Engineer: The target is a CopG family transcriptional regulator from Chloroflexota: MRYARCIHNEGNEASLDVGSIYKVLRTTETEKASGMLRVVDNEGEDYLYPDDWFEPVPEREIASMLSEPLTIYVSQLVKTEIRDRANARGISMSAVVRTWIDERLDLPAQAGQAAS

The starting nanobody, numbered sequentially along its chain: DVQLVESGGGVVQPGGSLRLSCVASGYSVSALSLGWYRQAPGKEREKVAHIGRSGNTFYADSAKGRFTISRDESKNTVYLQMNSLRPEDTAAYYCRAFDWDEWEDYWGQGTLVTVSS

Predicted structure:
Amino acid sequence: MRYARCIHNEGNEASLDVGSIYKVLRTTETEKASGMLRVVDNEGEDYLYPDDWFEPVPEREIASMLSEPLTIYVSQLVKTEIRDRANARGISMSAVVRTWIDERLDLPAQAGQAAS
Amino acid sequence: DVQLVESGGGVVQPGGSLRLSCVASGYSVSALSLGWYRQAPGKEREKVAHIGRSGNTFYADSAKGRFTISRDESKNTVYLQMNSLRPEDTAAYYCRAFDWDEWEDYWGQGTLVTVSS
């Protein structure tokens, strides 16, 4: 898979955040010749954007980063279940959730994926 | 096979100027995203500037207003004009090229810049 960090979002601030990492899809030969990247943006849809708006990010680097927060609200029941599983394994609640997310998304193996 | 060769580094006094050059071979600079990075001893490599395929330029905060990136397609060369140099600009400067089409990354061997009082 190919990933790129947005470094410019002129006029597209709802669709792209500067500093955020996005998936880059394959492009047609015509699109390549025009200097465009097909990017899955904040709305989850793919559009063409100028490649000058991005810098490449190696897939290995992305898979090893624990740098981006994700904040969600869950029911009291769900939180209790996560806590119980974390306590039973002697790990953090975040580590339990990260394991499930990695399994669901089928992301590449990484050095930091061991239980911690 | 893409090769990048930097030149133009040297010793200069604070407030001085240098122009770095990076000559590419094996690929046209017009097809690449090109940039300059630097690494001071004991520090991580950091971006200084880059120029996209369409000619848009981007600069680190430490370089804005003092450094200018440009390219000359006829000479297959990318430049970094460095003005108002400071001792903290002392580093090895590296040329980088990235090919969006092939998803390939290329680096030069570096040129040393020393700014000393």

Analyst: All the structures and binding outcomes here are computed, not measured.

Engineer: The first round is D101→R in the binder's CDR3, where the aspartate rests against the target's K32. What happens?

Analyst: Predicted affinity is about the same, so the starting design stays the running best. The arginine only grazes K32, and the binder settles a little differently. Charge seems to matter little here.

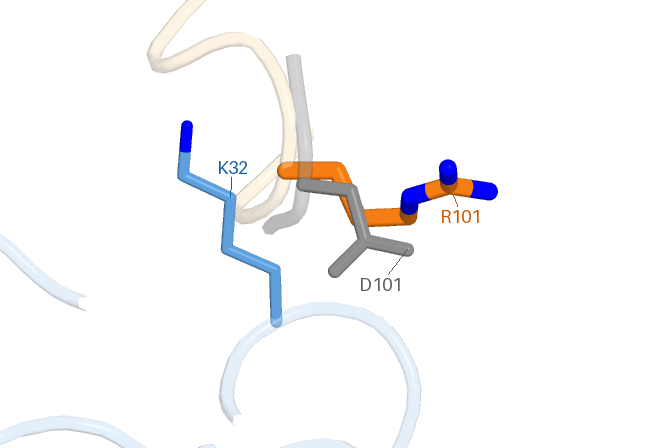
D101→R near the target's K32, with the old side chain gray, the new one orange and the target blue. Here and below, any dashes link polar atoms that lie close in one sampled model; the text goes by what most predictions agree on, which may be fewer bonds.

Engineer: Next come G52→D in CDR2 and E102→P in CDR3. The glycine just brushes the target's D52, and the glutamate its R2.

Analyst: Predicted affinity falls sharply, and no reliable binding arrangement emerges. The new aspartate might repel the target's D52, or proline might distort CDR3, but the pair can't be separated.

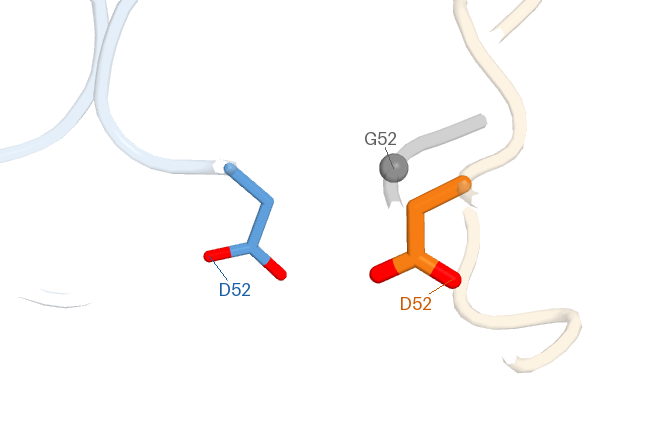
The binder's G52→D beside the target's D52.

Engineer: What about F58→L? That CDR2 ring lies against the target's I7, H8 and D52.

Analyst: Predicted affinity hardly moves, and the mutation isn't kept. Leucine touches only I7, so a fairly large hydrophobic side chain appears to be enough to match phenylalanine.

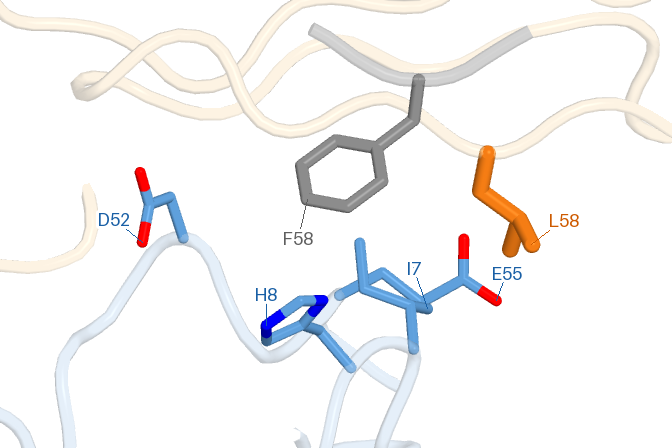
F58→L with the target's I7, H8, D52 and E55.

Engineer: And G52→L alone, at the glycine that skims the target's D52?

Analyst: It is predicted to diminish binding severely. The complex can't be modelled with confidence, so there are no contacts to read. Leucine may simply be too bulky for the space.

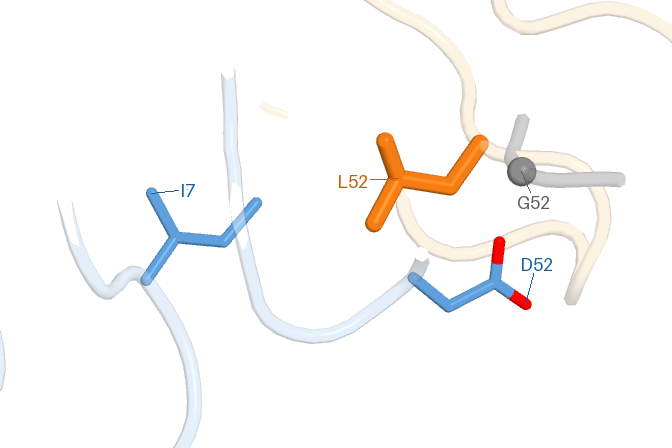
The binder's G52→L near the target's I7 and D52.

Engineer: Now R53→P with S54→Q, both in CDR2. The arginine forms a salt bridge with the target's D51 and a backbone hydrogen bond to its D52. The serine also hydrogen-bonds to that D52.

Analyst: Predicted affinity is lower, and the binder's placement is uncertain. Proline has neither a positive charge nor a backbone NH to offer this acidic patch, though the glutamine may share the blame.

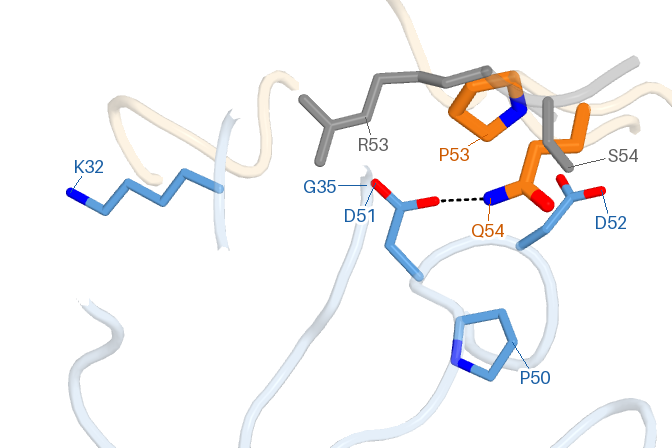
R53→P and S54→Q with the target's K32, G35, P50, D51 and D52.

Engineer: What does G52→A do, given the glycine's faint contact with the target's D52?

Analyst: Predicted affinity rises, and this becomes the running best. Alanine sits against the target's D52. In CDR3, D101 gains a hydrogen bond to the target's A33 backbone and E102 a salt bridge with its K32, while some CDR2 contacts lapse. A methyl group probably fills a gap too small for leucine or aspartate.

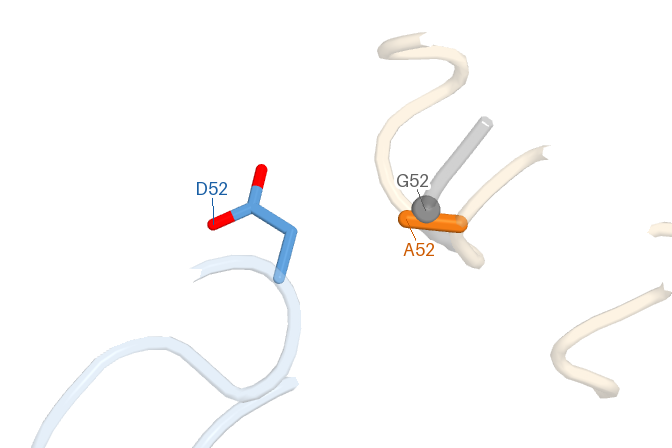
The binder's G52→A next to the target's D52.

Engineer: On that background, take R53→H with D101→W. The arginine pairs with the target's D51, while the aspartate touches K32 and bonds to the A33 backbone.

Analyst: There is a large decrease in predicted affinity. Histidine only grazes the target's A33, G35 and D51, and tryptophan leans on its T27 and K32. The salt bridges from binder positions 53 and 102 both disappear, a plausible cost that can't be pinned on either mutation.

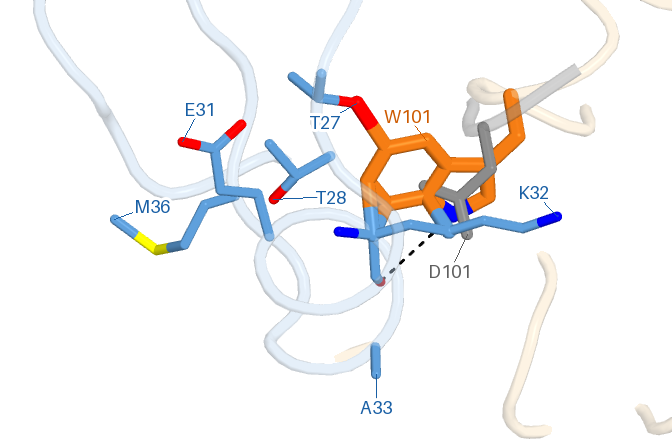
D101→W among the target's T27, T28, E31, K32, A33 and M36.

Engineer: Then W100→N and W103→F in CDR3. W100 covers the target's A4, L37, D51, F54, E55 and P56, and W103 covers its R2, Y3 and V24.

Analyst: Together they are predicted to diminish binding greatly, and no dependable complex is found. Shrinking both tryptophans may remove too much buried surface, but this doesn't tell us whether each is needed.

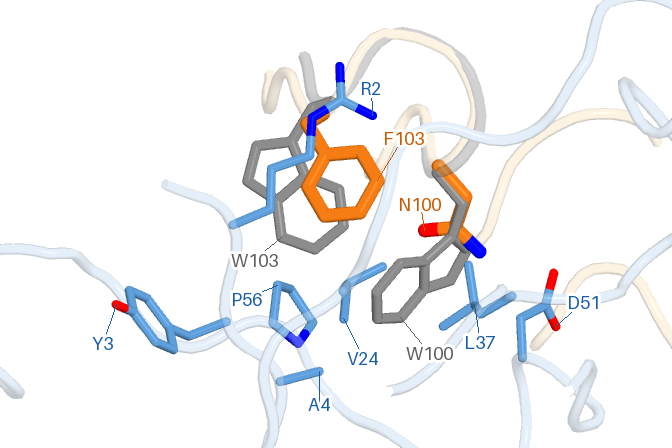
W100→N and W103→F, overlaid on the earlier design's pose, with the target's R2, Y3, A4, V24, L37, D51 and P56.

Engineer: How about H50→I in CDR2 with W103→Q? The histidine is only just in reach of the target's I7, and the tryptophan lies over R2, Y3 and V24.

Analyst: Predicted affinity is much lower. The binder moves, isoleucine skims the target's I7 and E55, and glutamine keeps only R2. Losing the broad ring over Y3 and V24 is a likely cause, although W103 wasn't changed alone.

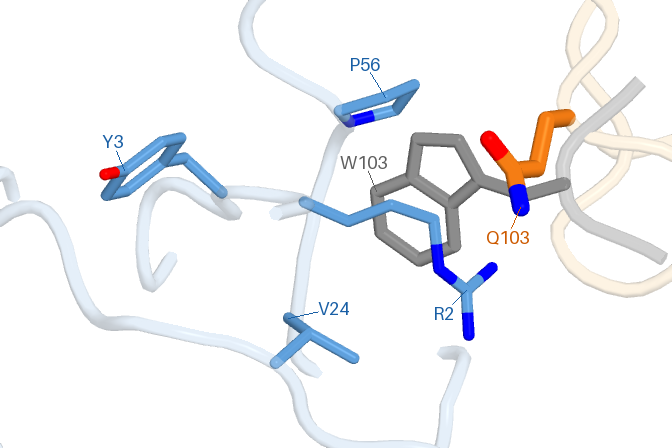
W103→Q with the target's R2, Y3, V24 and P56.

Engineer: Next is F58→T. In the running best, that ring touches the target's D52.

Analyst: Predicted affinity decreases. Threonine contacts the target's I7 instead, and the binder's D101 and E102 lose their bonds to A33 and K32. Since leucine was tolerated earlier, threonine may be too small or too polar.

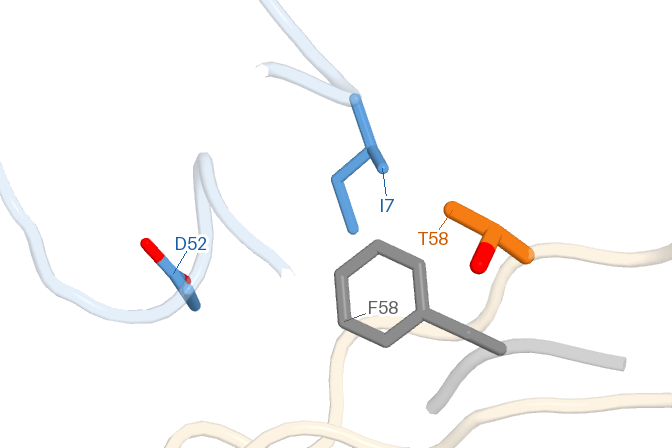
F58→T beside the target's I7 and D52.

Engineer: And R53→E with F58→M? The arginine bridges to the target's D51, and the ring meets its D52.

Analyst: This pair lowers predicted affinity. The binder repositions, with glutamate against the target's A33 and methionine against its P50, and the binder's A52 and N56 lose hold of D52. An acid presumably suits this acidic patch poorly, though methionine may contribute.

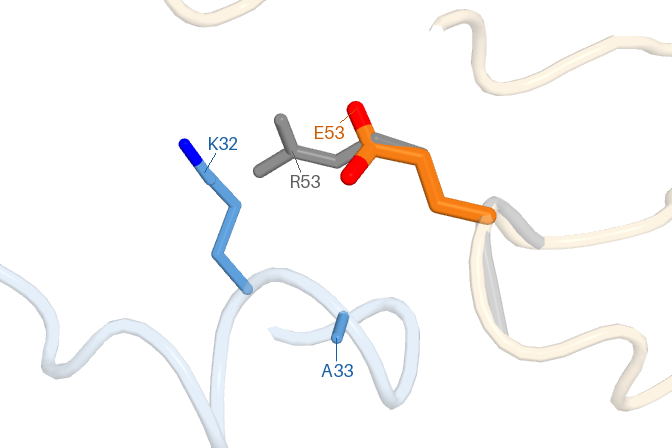
R53→E near the target's K32 and A33, with the old binder overlaid on the new pose.

Engineer: Now F58→Y with D105→S. The phenylalanine touches the target's D52, while the CDR3 aspartate has no lasting contact.

Analyst: Predicted affinity increases, and both mutations join the running best. Tyrosine lies against the target's H8, D52 and W53 and hydrogen-bonds to D52, while serine brushes P56. The binder shifts, giving up its bonds to A33 and K32, but framework Y37 now bonds to the target's E55, and K47 and H50 reach I7. The added hydroxyl could be responsible, as could removing a charge from position 105.

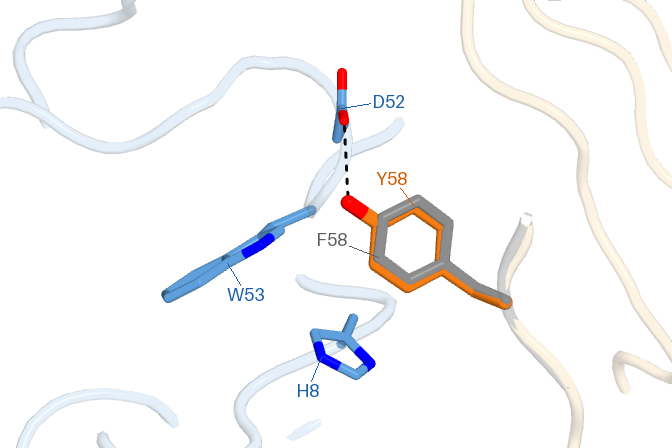
F58→Y with the target's H8, D52 and W53, the old binder superposed on the new pose.

Engineer: What if Y58→S follows? The tyrosine touches the target's H8, D52 and W53, with a hydrogen bond to D52.

Analyst: Predicted affinity drops steeply. Serine touches only the target's I7, the binder moves, and the new contacts from its Y37, K47 and H50 vanish. A hydroxyl evidently needs the ring's reach and bulk behind it.

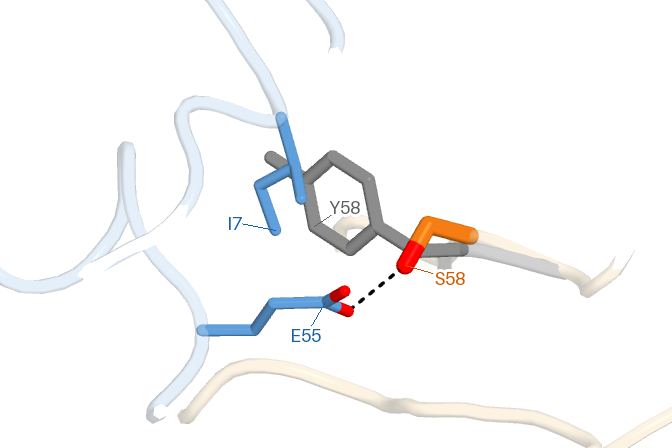
Y58→S near the target's I7 and E55, with the old binder placed on the new pose.

Engineer: Then W100→H alone, replacing the ring that spans the target's A4, L37, D51, F54, E55 and P56.

Analyst: That is predicted to boost binding, so it is carried forward. Histidine keeps the contact with P56 and hydrogen-bonds to D51. The binder's K47 and R96 gain salt bridges with the target's E55 and E61, and D101 gains a backbone hydrogen bond to R2, though K47 and H50 lose bonds to the target's backbone. A compact polar ring may let CDR3 seat better, despite covering less surface.

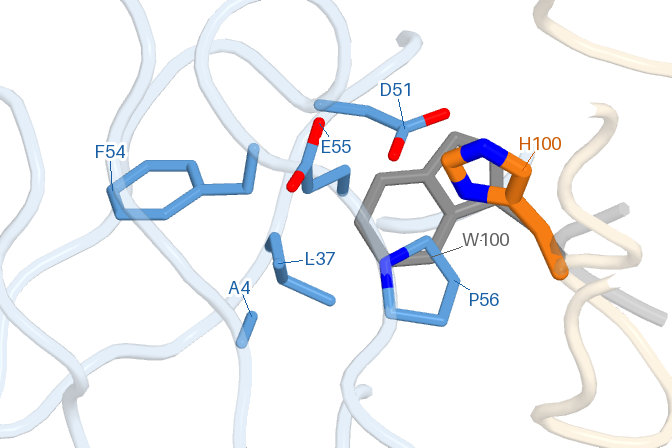
W100→H among the target's A4, L37, D51, F54, E55 and P56.

Engineer: What about S105→Y? The serine now makes only glancing contact with the target's P58, R60 and E61.

Analyst: Predicted affinity falls a long way. Tyrosine rests against P58 and E61 and hydrogen-bonds to E61, but the binder's R96 loses its salt bridge there, and its H50 and Y58 leave I7 and H8. The larger residue seems to gain contacts at the expense of others.

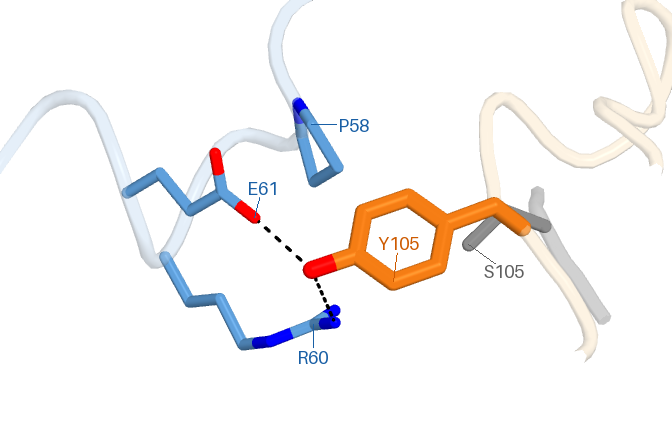
S105→Y with the target's P58, R60 and E61, the old binder overlaid on the new pose.

Engineer: Next, S54→R, where the serine hydrogen-bonds to the target's D52.

Analyst: Predicted affinity is essentially unchanged, so serine stays. Arginine forms salt bridges with the target's D51 and D52, while the binder's Y58 trades D52 for I7. The contacts don't explain why the extra pairing brings no gain.

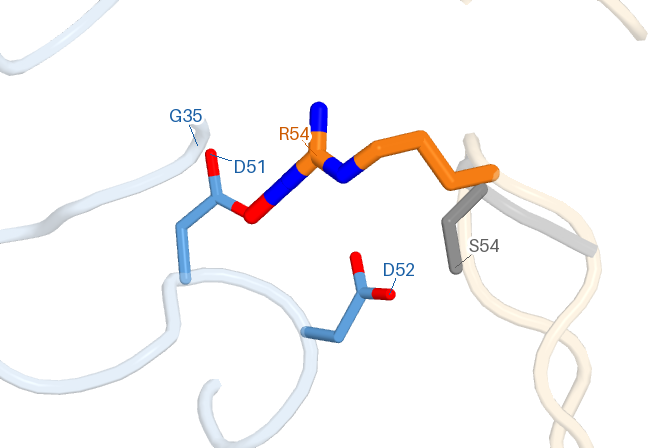
S54→R beside the target's G35, D51 and D52.

Engineer: And D101→E? The aspartate's link is a backbone hydrogen bond to the target's R2.

Analyst: Predicted affinity stays level, and the running best stands. Glutamate makes the same bond, as one might expect of a contact that runs through the backbone.

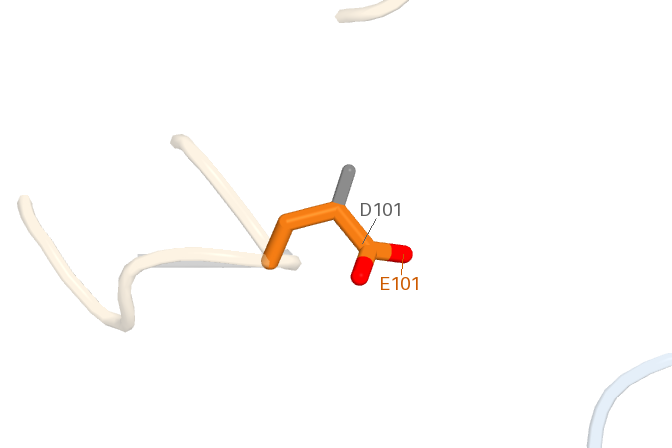
D101→E, with no target residue near enough to draw.

Engineer: Now N56→D in CDR2 with F98→G in CDR3. The asparagine hydrogen-bonds to the target's D52, and the phenylalanine lies against its E55 and P56.

Analyst: Predicted affinity is far lower. Neither new residue keeps a stable contact, and the binder shifts. Aspartate can't donate the hydrogen bond and may repel D52, while glycine leaves no side chain to cover P56. Either could account for the loss.

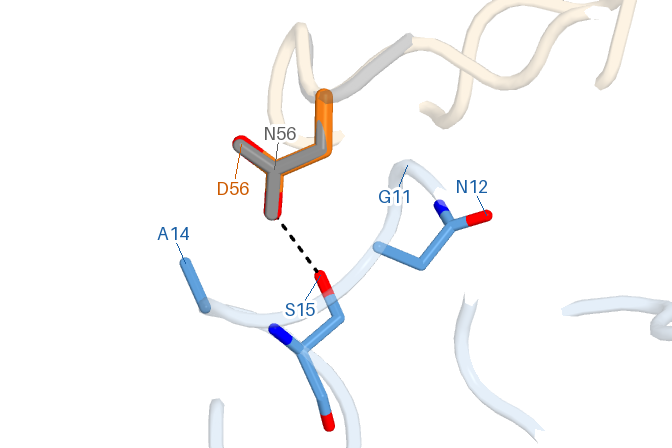
N56→D near the target's G11, N12, A14 and S15, with the old binder superposed on the new pose.

Engineer: What of Y58→R with S105→K? The tyrosine touches the target's H8 and D52, and the serine grazes P58, R60 and E61.

Analyst: They are predicted to diminish binding substantially. Arginine hydrogen-bonds to H8 and the D52 backbone, and lysine touches P58 and pairs with E61. However, the binder's Y37 loses E55 and its R96 loses E61. As with tyrosine, a long side chain at 105 may displace R96, though the missing ring at 58 could also matter.

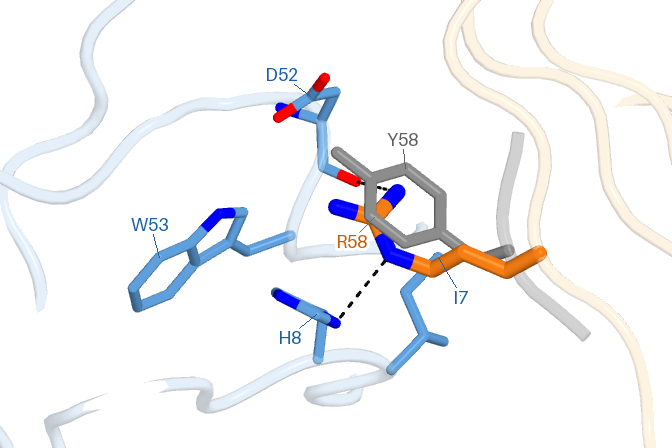
Y58→R with the target's I7, H8, D52 and W53.

Engineer: Which design comes out best overall?

Analyst: The one carrying G52→A, F58→Y, W100→H and D105→S. Its predicted affinity is far higher than the starting design's, and its interface is modelled with confidence. Its sequence is: DVQLVESGGGVVQPGGSLRLSCVASGYSVSALSLGWYRQAPGKEREKVAHIARSGNTYYADSAKGRFTISRDESKNTVYLQMNSLRPEDTAAYYCRAFDHDEWESYWGQGTLVTVSS

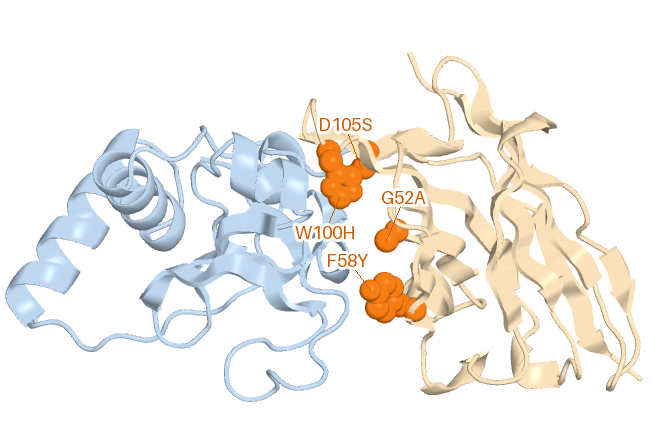
The whole final complex, with the target pale blue, the binder pale orange and the side chains that differ from the start as orange spheres.

Engineer: So what does this target want from a binder?

Analyst: The predictions favor positive charges and hydrogen-bond donors facing its acidic residues. The binder's R53 and H100 meet the target's D51, S54 and N56 meet D52, Y37 and K47 meet E55, and R96 meets E61. The binder's E104 pairs in turn with the target's R60.

They also favor rings over the neighboring surface: the binder's Y58 against the target's H8 and D52, F98 against E55 and P56, and W103 across R2, Y3, V24, L37 and P56. Support for F98 and W103 comes from contacts and paired mutations only. At position 100, histidine is preferred to tryptophan.

Binder position 52 does best with alanine and 105 seems to suit serine, while 54 and 101 tolerate some change. The predictions argue against bulk at 52 or 105 and small polar residues at 58, and less certainly against acids in CDR2 facing the target's D51 and D52. A new contact is no sure gain, especially when an existing salt bridge is lost along the way.